The target is a DUF192 domain-containing protein from Halomonadaceae.

Target sequence: MMRMKYVLLVAWGGLLWMSAGAGQARAGLDHVTLTFAEHQLSVEVARQPQERARGLMGRETLAPDAGMLFVYARQQPPTSSFWMYRTLIPLDIAFLGADGEIRAIRRMLPCRTASREDCPRYAAGAPFRAALEVNAGYFSRHGLEVGDRLPIAALLPSR

Starting minibinder sequence: PEDLFKSPDELYDFFMYIFENPEKLSPEEREKGRRAWEQPRYRERVQRFFSGVTDEDLAFLDEV

Computed backbone of the complex, before any changes:
Amino acid sequence: MMRMKYVLLVAWGGLLWMSAGAGQARAGLDHVTLTFAEHQLSVEVARQPQERARGLMGRETLAPDAGMLFVYARQQPPTSSFWMYRTLIPLDIAFLGADGEIRAIRRMLPCRTASREDCPRYAAGAPFRAALEVNAGYFSRHGLEVGDRLPIAALLPSR
Amino acid sequence: PEDLFKSPDELYDFFMYIFENPEKLSPEEREKGRRAWEQPRYRERVQRFFSGVTDEDLAFLDEV
């Protein structure tokens, strides 16, 4: 799905021409609300290699109930790592199985170095099909720990 | 063998560019991407930064 054709439906009196935006369309990330227990978490979903690599780079803030969900077509090995290159805020990350089980949680610190190779990498330590980045402390504040399940299965790409 | 990139960050920037601009690549850029991906020294680094990247994600380098 490299490009999408727009079928503009005229529903609310918007100008039909708004779809004639910039010549180089960049797919925006999907925004999805995860609902679990009494909480709602608004996530952007990163699916392509470049989307996952960019992650939350350059963000100076992240709303308290916002995050980014990284999804993978294939299970990733325990040695797969996340980098905080040009990530300006501290984050926690949960590595998730295909059923949404939290298999590992890591605290990740900002890294503002000029070279990616100077930034620490944070390995999952368990196999995973998705990863969820949130503000540091989010999981602890909401009583989420290894073994808990998040409702992400429907967001995973098929093989 | 000759180095295709002066640094690891040059490699990462190049692959970010080709993933973001698959339709704009020159024949030389496609060949450079293919040559890099075929060499373990470059492929392993690309796999670390672009987590989850597969041969299928790069198949467009072999087309046209």

Every structure here is computed, and every statement about binding rests on calculated scores rather than on experiments.

The first variant, Pro8Leu, is predicted to weaken binding greatly. Pro8, in the binder's first helix, rests against target Glu117. With leucine there, the binder has no reliably modelled position on the target. The larger side chain may fit poorly, although the contacts cannot establish this. The starting design remains the baseline, the best design so far.

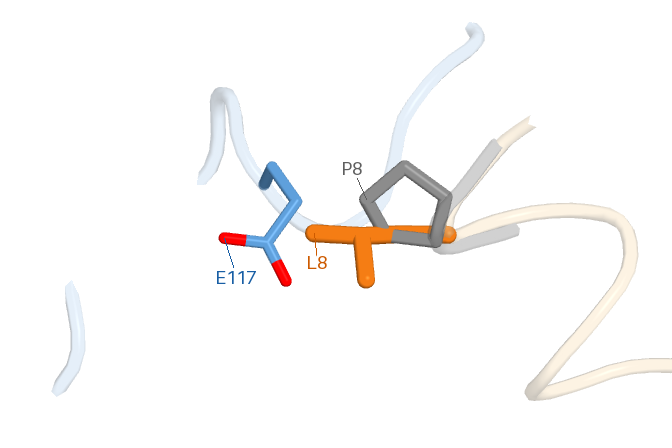
Pro8Leu laid onto the earlier design's pose near target Glu117, with the old side chain gray, the new one orange and target residues blue. In every panel, a dashed line is a polar contact in that particular model; the text goes by what most predictions agree on, which may be fewer bonds.

Pro8Asp leaves predicted affinity about the same. The aspartate sits close to the like charge of target Glu117, and neighboring binder Asp9 loses its contacts with target Ser115 and the Arg116 backbone. These changes look unfavorable, so the contacts do not explain the tie. Proline stays.

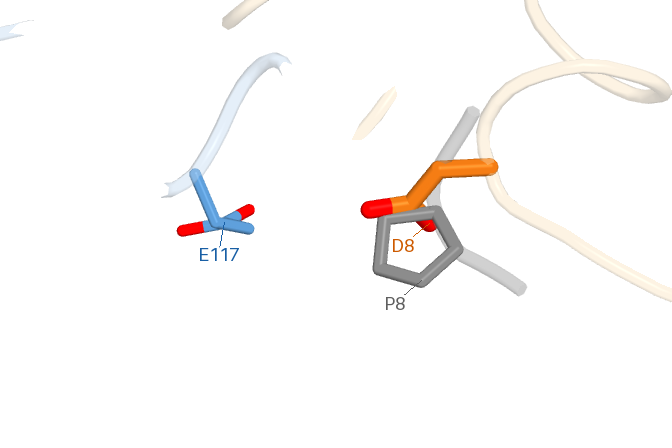
Pro8Asp beside target Glu117.

Tyr12Ile scores far below the baseline. In the first helix, Tyr12 lies against target Trp83, Arg116 and Glu117 and hydrogen-bonds to Glu117. Isoleucine has neither the broad ring nor the hydroxyl, which probably explains why no dependable complex emerges.

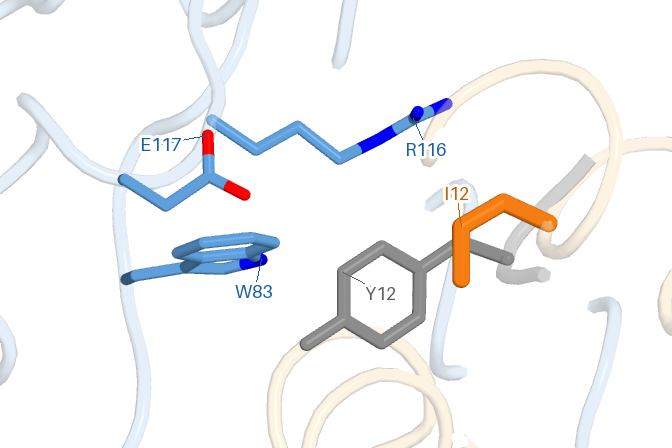
Tyr12Ile with target Trp83, Arg116 and Glu117.

With Glu20Arg, predicted affinity is much lower. Glu20, farther along the same helix, touches target Gln50 and forms a salt bridge with target Arg54. Reversing its charge plausibly turns that attraction into repulsion, and the binder's placement becomes uncertain.

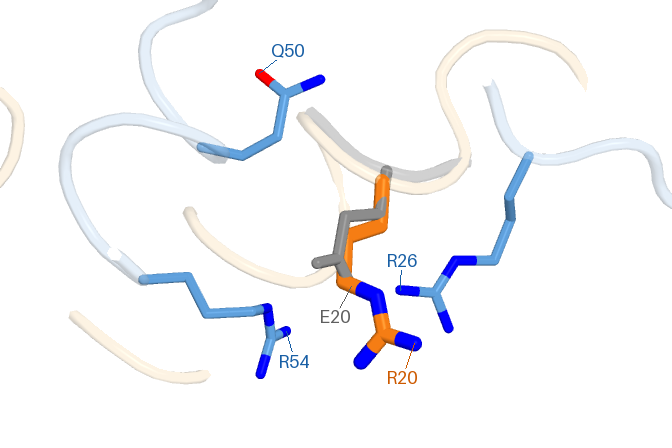
Glu20Arg laid onto the earlier design's pose, with target Arg26, Gln50 and Arg54.

Phe19Val is far inferior by the score. The ring of Phe19, also in the first helix, covers target Pro49 and Gln50. Valine is nonpolar too, but probably too short to reach across this surface, and the variant finds no convincing binding arrangement.

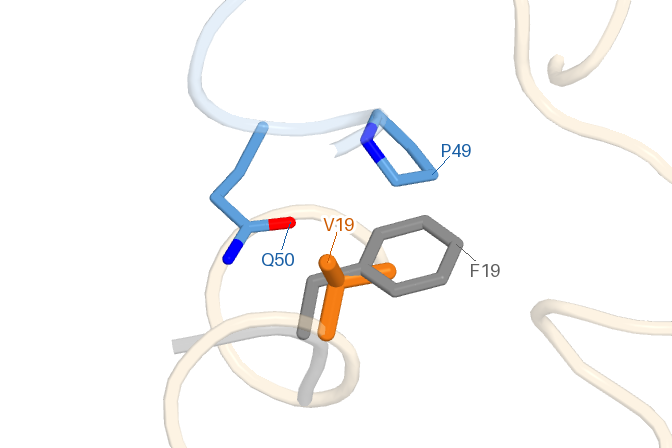
Phe19Val laid onto the earlier design's pose, with target Pro49 and Gln50.

Ser51Val is predicted to strengthen binding. Ser51, in the loop after the binder's third helix, both touches and hydrogen-bonds to target Tyr72, while its backbone hydrogen-bonds to target Arg52. Valine gives up the bond to Tyr72 but keeps the packing and the backbone bond. Nonpolar contact with the aromatic ring appears to be worth more here than the hydroxyl. This variant becomes the baseline.

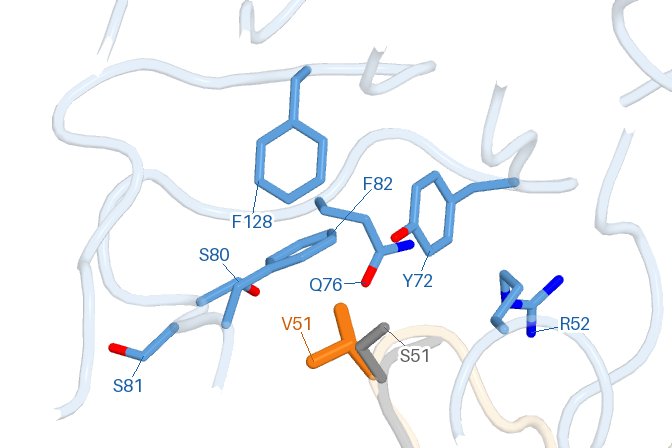
Ser51Val among target Arg52, Tyr72, Gln76, Ser80, Ser81, Phe82 and Phe128.

Phe49Asn scores above that baseline. Phe49, in the third helix, packs against target Ala53, Trp83 and Arg116. Asparagine still touches Trp83 and adds hydrogen bonds to Trp83 and Arg116. Nearby, binder Arg48 now meets target Arg121, and binder Val51 meets target Phe82. A smaller, polar side chain may let this stretch settle more closely onto the target. Asn49 is carried forward with Val51.

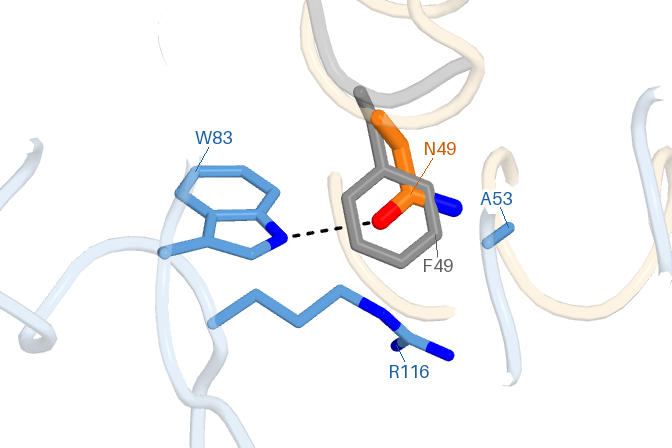
Phe49Asn with target Ala53, Trp83 and Arg116.

Val51Trp lowers predicted affinity sharply. Valine touches target Phe82, whereas tryptophan spreads across target Arg52, Phe70, Tyr72 and Phe82 and hydrogen-bonds to the Ser81 backbone. However, the backbone bond to Arg52 disappears, and binder Thr54 and Glu56 lose their hold on target Arg74. The bulky ring seems to gain its contacts by displacing the surrounding loop, and valine is retained.

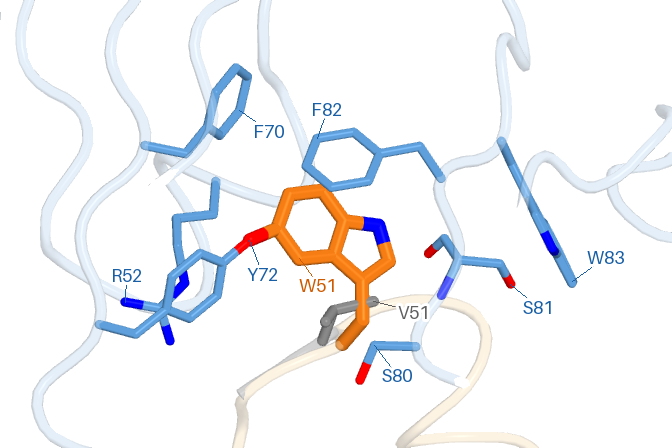
Val51Trp among target Arg52, Phe70, Tyr72, Ser80, Ser81, Phe82 and Trp83.

Pro8Ser is inferior by the score. Serine replaces proline's packing with a hydrogen bond to target Glu117 and a backbone bond to target Arg116, and binder Asn49 gains a bond to target Arg121. Meanwhile binder Tyr12 loses its bond to Glu117, and binder Asp9 its packing on target Ser115 and its bond to the Arg116 backbone. Asp9 suffers similarly in the neutral Pro8Asp variant, so the loss at Tyr12 may matter more.

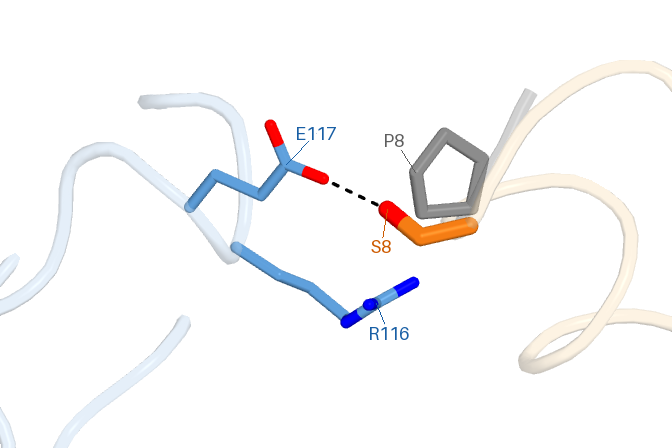
Pro8Ser with target Arg116 and Glu117.

With Arg45Leu, predicted affinity is higher. Arg45, in the third helix, forms a salt bridge with target Glu117, while leucine makes no lasting contact with the target. Binder Asn49 also loses its bond to target Arg116, so the contacts offer no direct explanation. Leucine may stabilize the helix, or removing the charge may help binder Arg48, which pairs with Glu117 in this variant. Leu45 joins Asn49 and Val51 in the baseline.

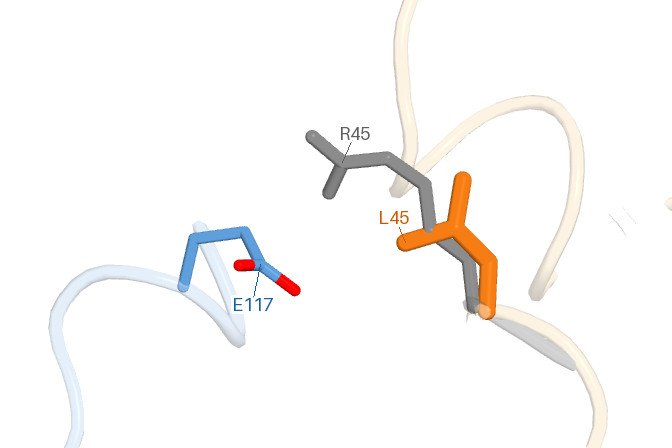
Arg45Leu near target Glu117.

Arg48Tyr is predicted to weaken binding substantially. Although it lies near the like charge of target Arg121, Arg48 packs against that residue and Trp83 while forming its salt bridge with Glu117. Tyrosine retains only Arg121, through packing and a backbone hydrogen bond. Binder Pro8 and Asp9 also lose touch with target Glu117 and Ser115, respectively. Arginine's reach and charge appear to outweigh the nearby repulsion.

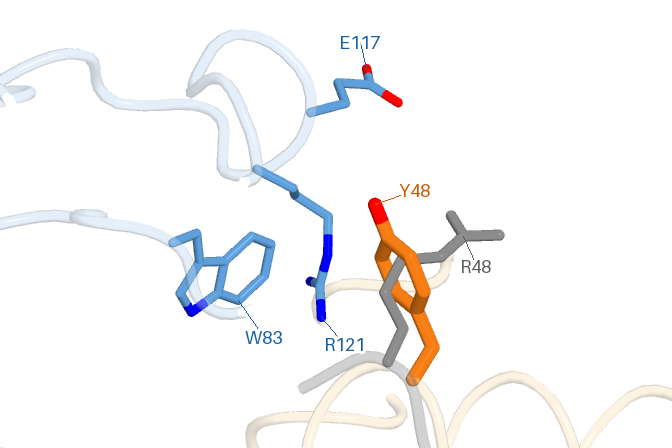
Arg48Tyr with target Trp83, Glu117 and Arg121.

Val51Ile scores about level with the baseline. Isoleucine preserves the backbone bond to target Arg52 and the packing on Phe82, and also reaches Tyr72. The site evidently has room for a slightly larger branched side chain, but the added contact brings no clear benefit, so valine stays.

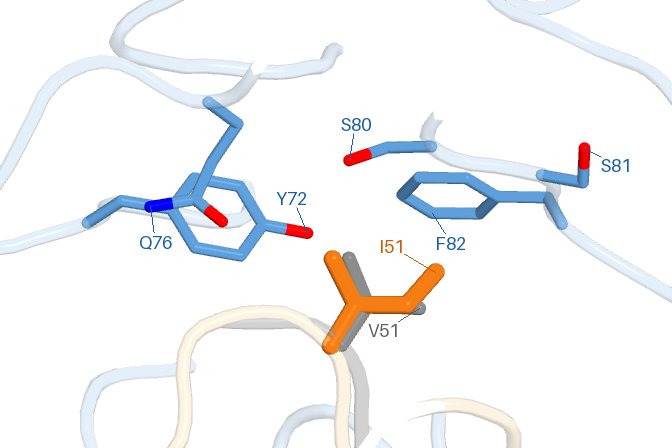
Val51Ile among target Tyr72, Gln76, Ser80, Ser81 and Phe82.

For Phe19Gln, predicted affinity is far lower. Glutamine is longer than valine, but it is flexible and polar, and it likewise yields no trustworthy model of the complex. Together, these swaps suggest that target Pro49 and Gln50 favor a broad, nonpolar face such as the phenylalanine ring.

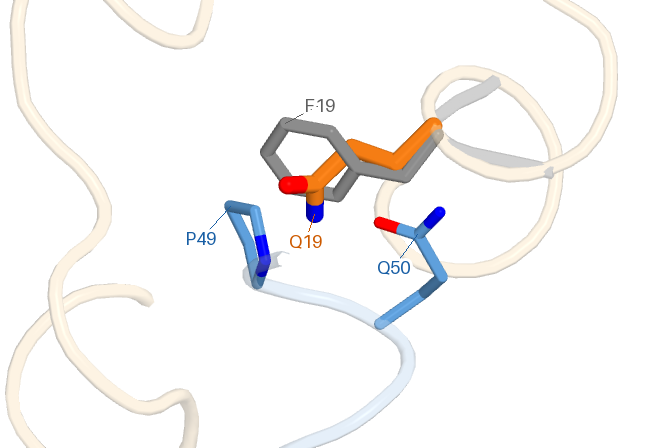
Phe19Gln laid onto the earlier design's pose, with target Pro49 and Gln50.

Val51Asp scores far below the baseline. Aspartate keeps the backbone bond to target Arg52, touches Tyr72 and hydrogen-bonds to Tyr72 and Ser80, but leaves Phe82. Binder Pro8 and Asp9 also lose contacts around target Ser115 to Glu117. Shielding a charge from water among aromatic rings probably costs more than the new bonds repay, consistent with the earlier preference for valine over serine.

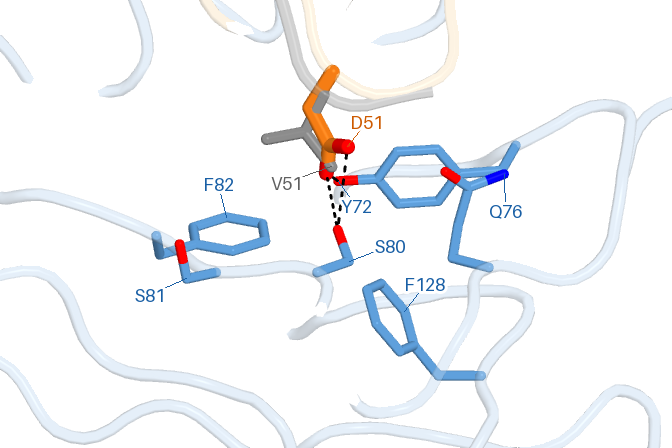
Val51Asp among target Tyr72, Gln76, Ser80, Ser81, Phe82 and Phe128.

Asn49Phe, which restores the starting residue, is predicted to weaken binding markedly. Phenylalanine touches target Trp83 but cannot keep asparagine's hydrogen bond to it. Binder Tyr12 loses both its packing on Trp83 and its bond to target Glu117, and binder Asp9 loses its bond to the target Arg116 backbone. The ring may crowd Tyr12. Asparagine is thus favored with either arginine or leucine at binder position 45.

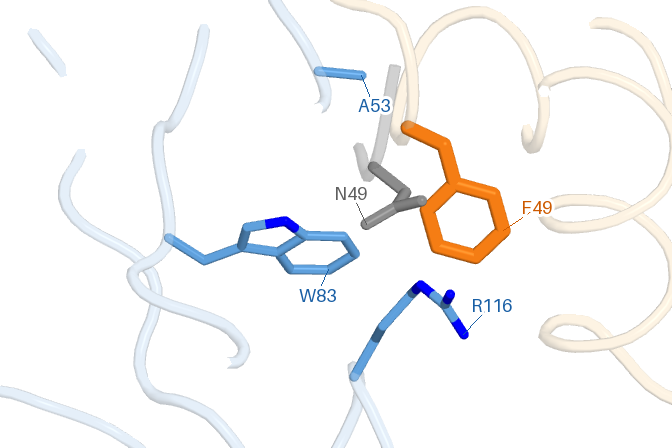
Asn49Phe with target Ala53, Trp83 and Arg116.

Val51Trp, now on the baseline containing Leu45, is far inferior by the score. This time the backbone bond to target Arg52 survives, but the ring lies on Thr79 and Ser80 instead of Phe82, with a hydrogen bond to the Ser81 backbone. Binder Tyr12 no longer packs against target Glu117. In both placements tryptophan disturbs contacts elsewhere, suggesting that it is too large for the site.

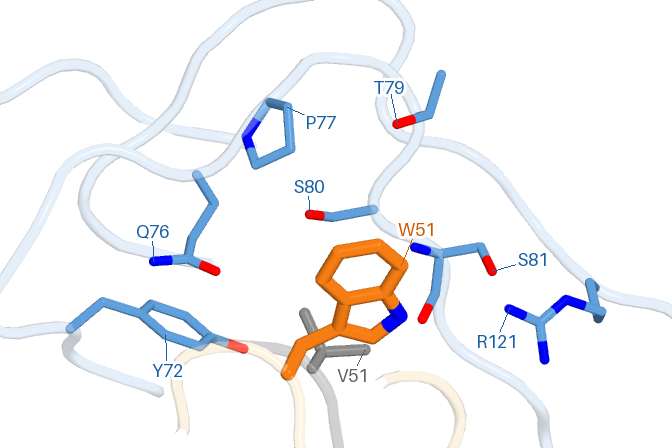
Val51Trp among target Tyr72, Gln76, Pro77, Thr79, Ser80, Ser81 and Arg121.

Arg48Ile makes predicted affinity much lower. Isoleucine only grazes target Arg121, giving up the packing on Trp83 and the salt bridge with Glu117. Binder Asp9 also loses its contacts with target Ser115 and the Arg116 backbone. As with tyrosine, removing the like charge near Arg121 apparently cannot compensate for what arginine supplies.

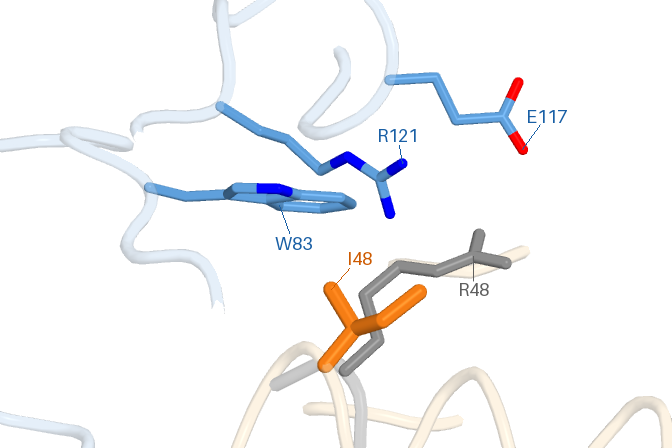
Arg48Ile with target Trp83, Glu117 and Arg121.

Asp9Lys is predicted to weaken binding severely. In the first helix, Asp9 touches and hydrogen-bonds to target Ser115, bonds to the Arg116 backbone and forms a salt bridge with the Arg116 side chain. Lysine holds no persistent contact, probably because Arg116 repels it. Binder Asn49 gains contacts with Arg116, but binder Asp13 loses its salt bridge there, and binder Pro8 and Tyr12 no longer pack against target Glu117.

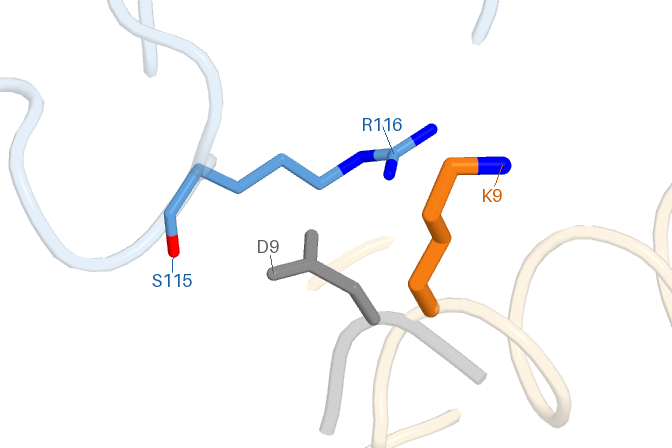
Asp9Lys with target Ser115 and Arg116.

The best design overall combines Arg45Leu, Phe49Asn and Ser51Val. It scores far above the starting design, and its interface is modelled with confidence.

Final sequence: PEDLFKSPDELYDFFMYIFENPEKLSPEEREKGRRAWEQPRYRELVQRNFVGVTDEDLAFLDEV

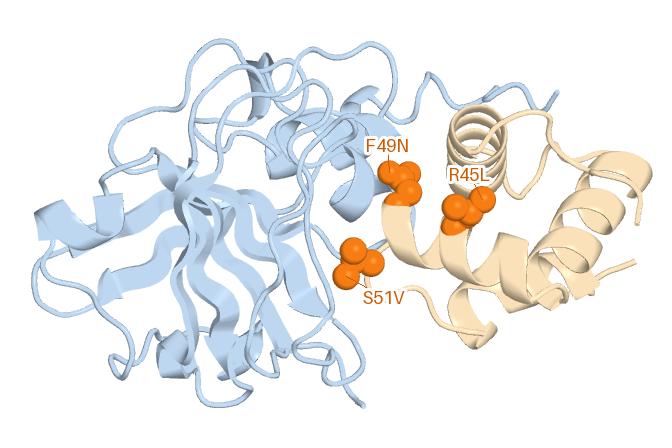
The final complex, with the target pale blue, the binder pale orange and the side chains that differ from the start shown as orange spheres.

For this target, the predictions favor a first helix that presents acids to arginines and rings to packing surfaces. Binder Asp9 pairs with target Arg116 and binder Glu20 with target Arg54, and a positive charge at either position is strongly disfavored. Binder Tyr12 lies against target Trp83, Arg116 and Glu117, while binder Phe19 covers target Pro49 and Gln50. None of the replacements tried does the work of these rings. At binder position 8, proline and aspartate fare similarly, serine worse and leucine far worse. Binder Asp13, Met16, Phe50, Val53 and Asp57 also touch the target, but their preferences are untested.

In the binder's third helix and the following loop, the predictions favor leucine over arginine at 45, a long, positive arginine at 48 to reach target Glu117, and a small, polar asparagine at 49 to hydrogen-bond to target Trp83. Binder position 51 is best served by valine or isoleucine against target Tyr72 and Phe82, avoiding both a negative charge and a bulky ring. Throughout, new contacts are a poor guide on their own, especially when they come at the expense of those the neighboring residues already make.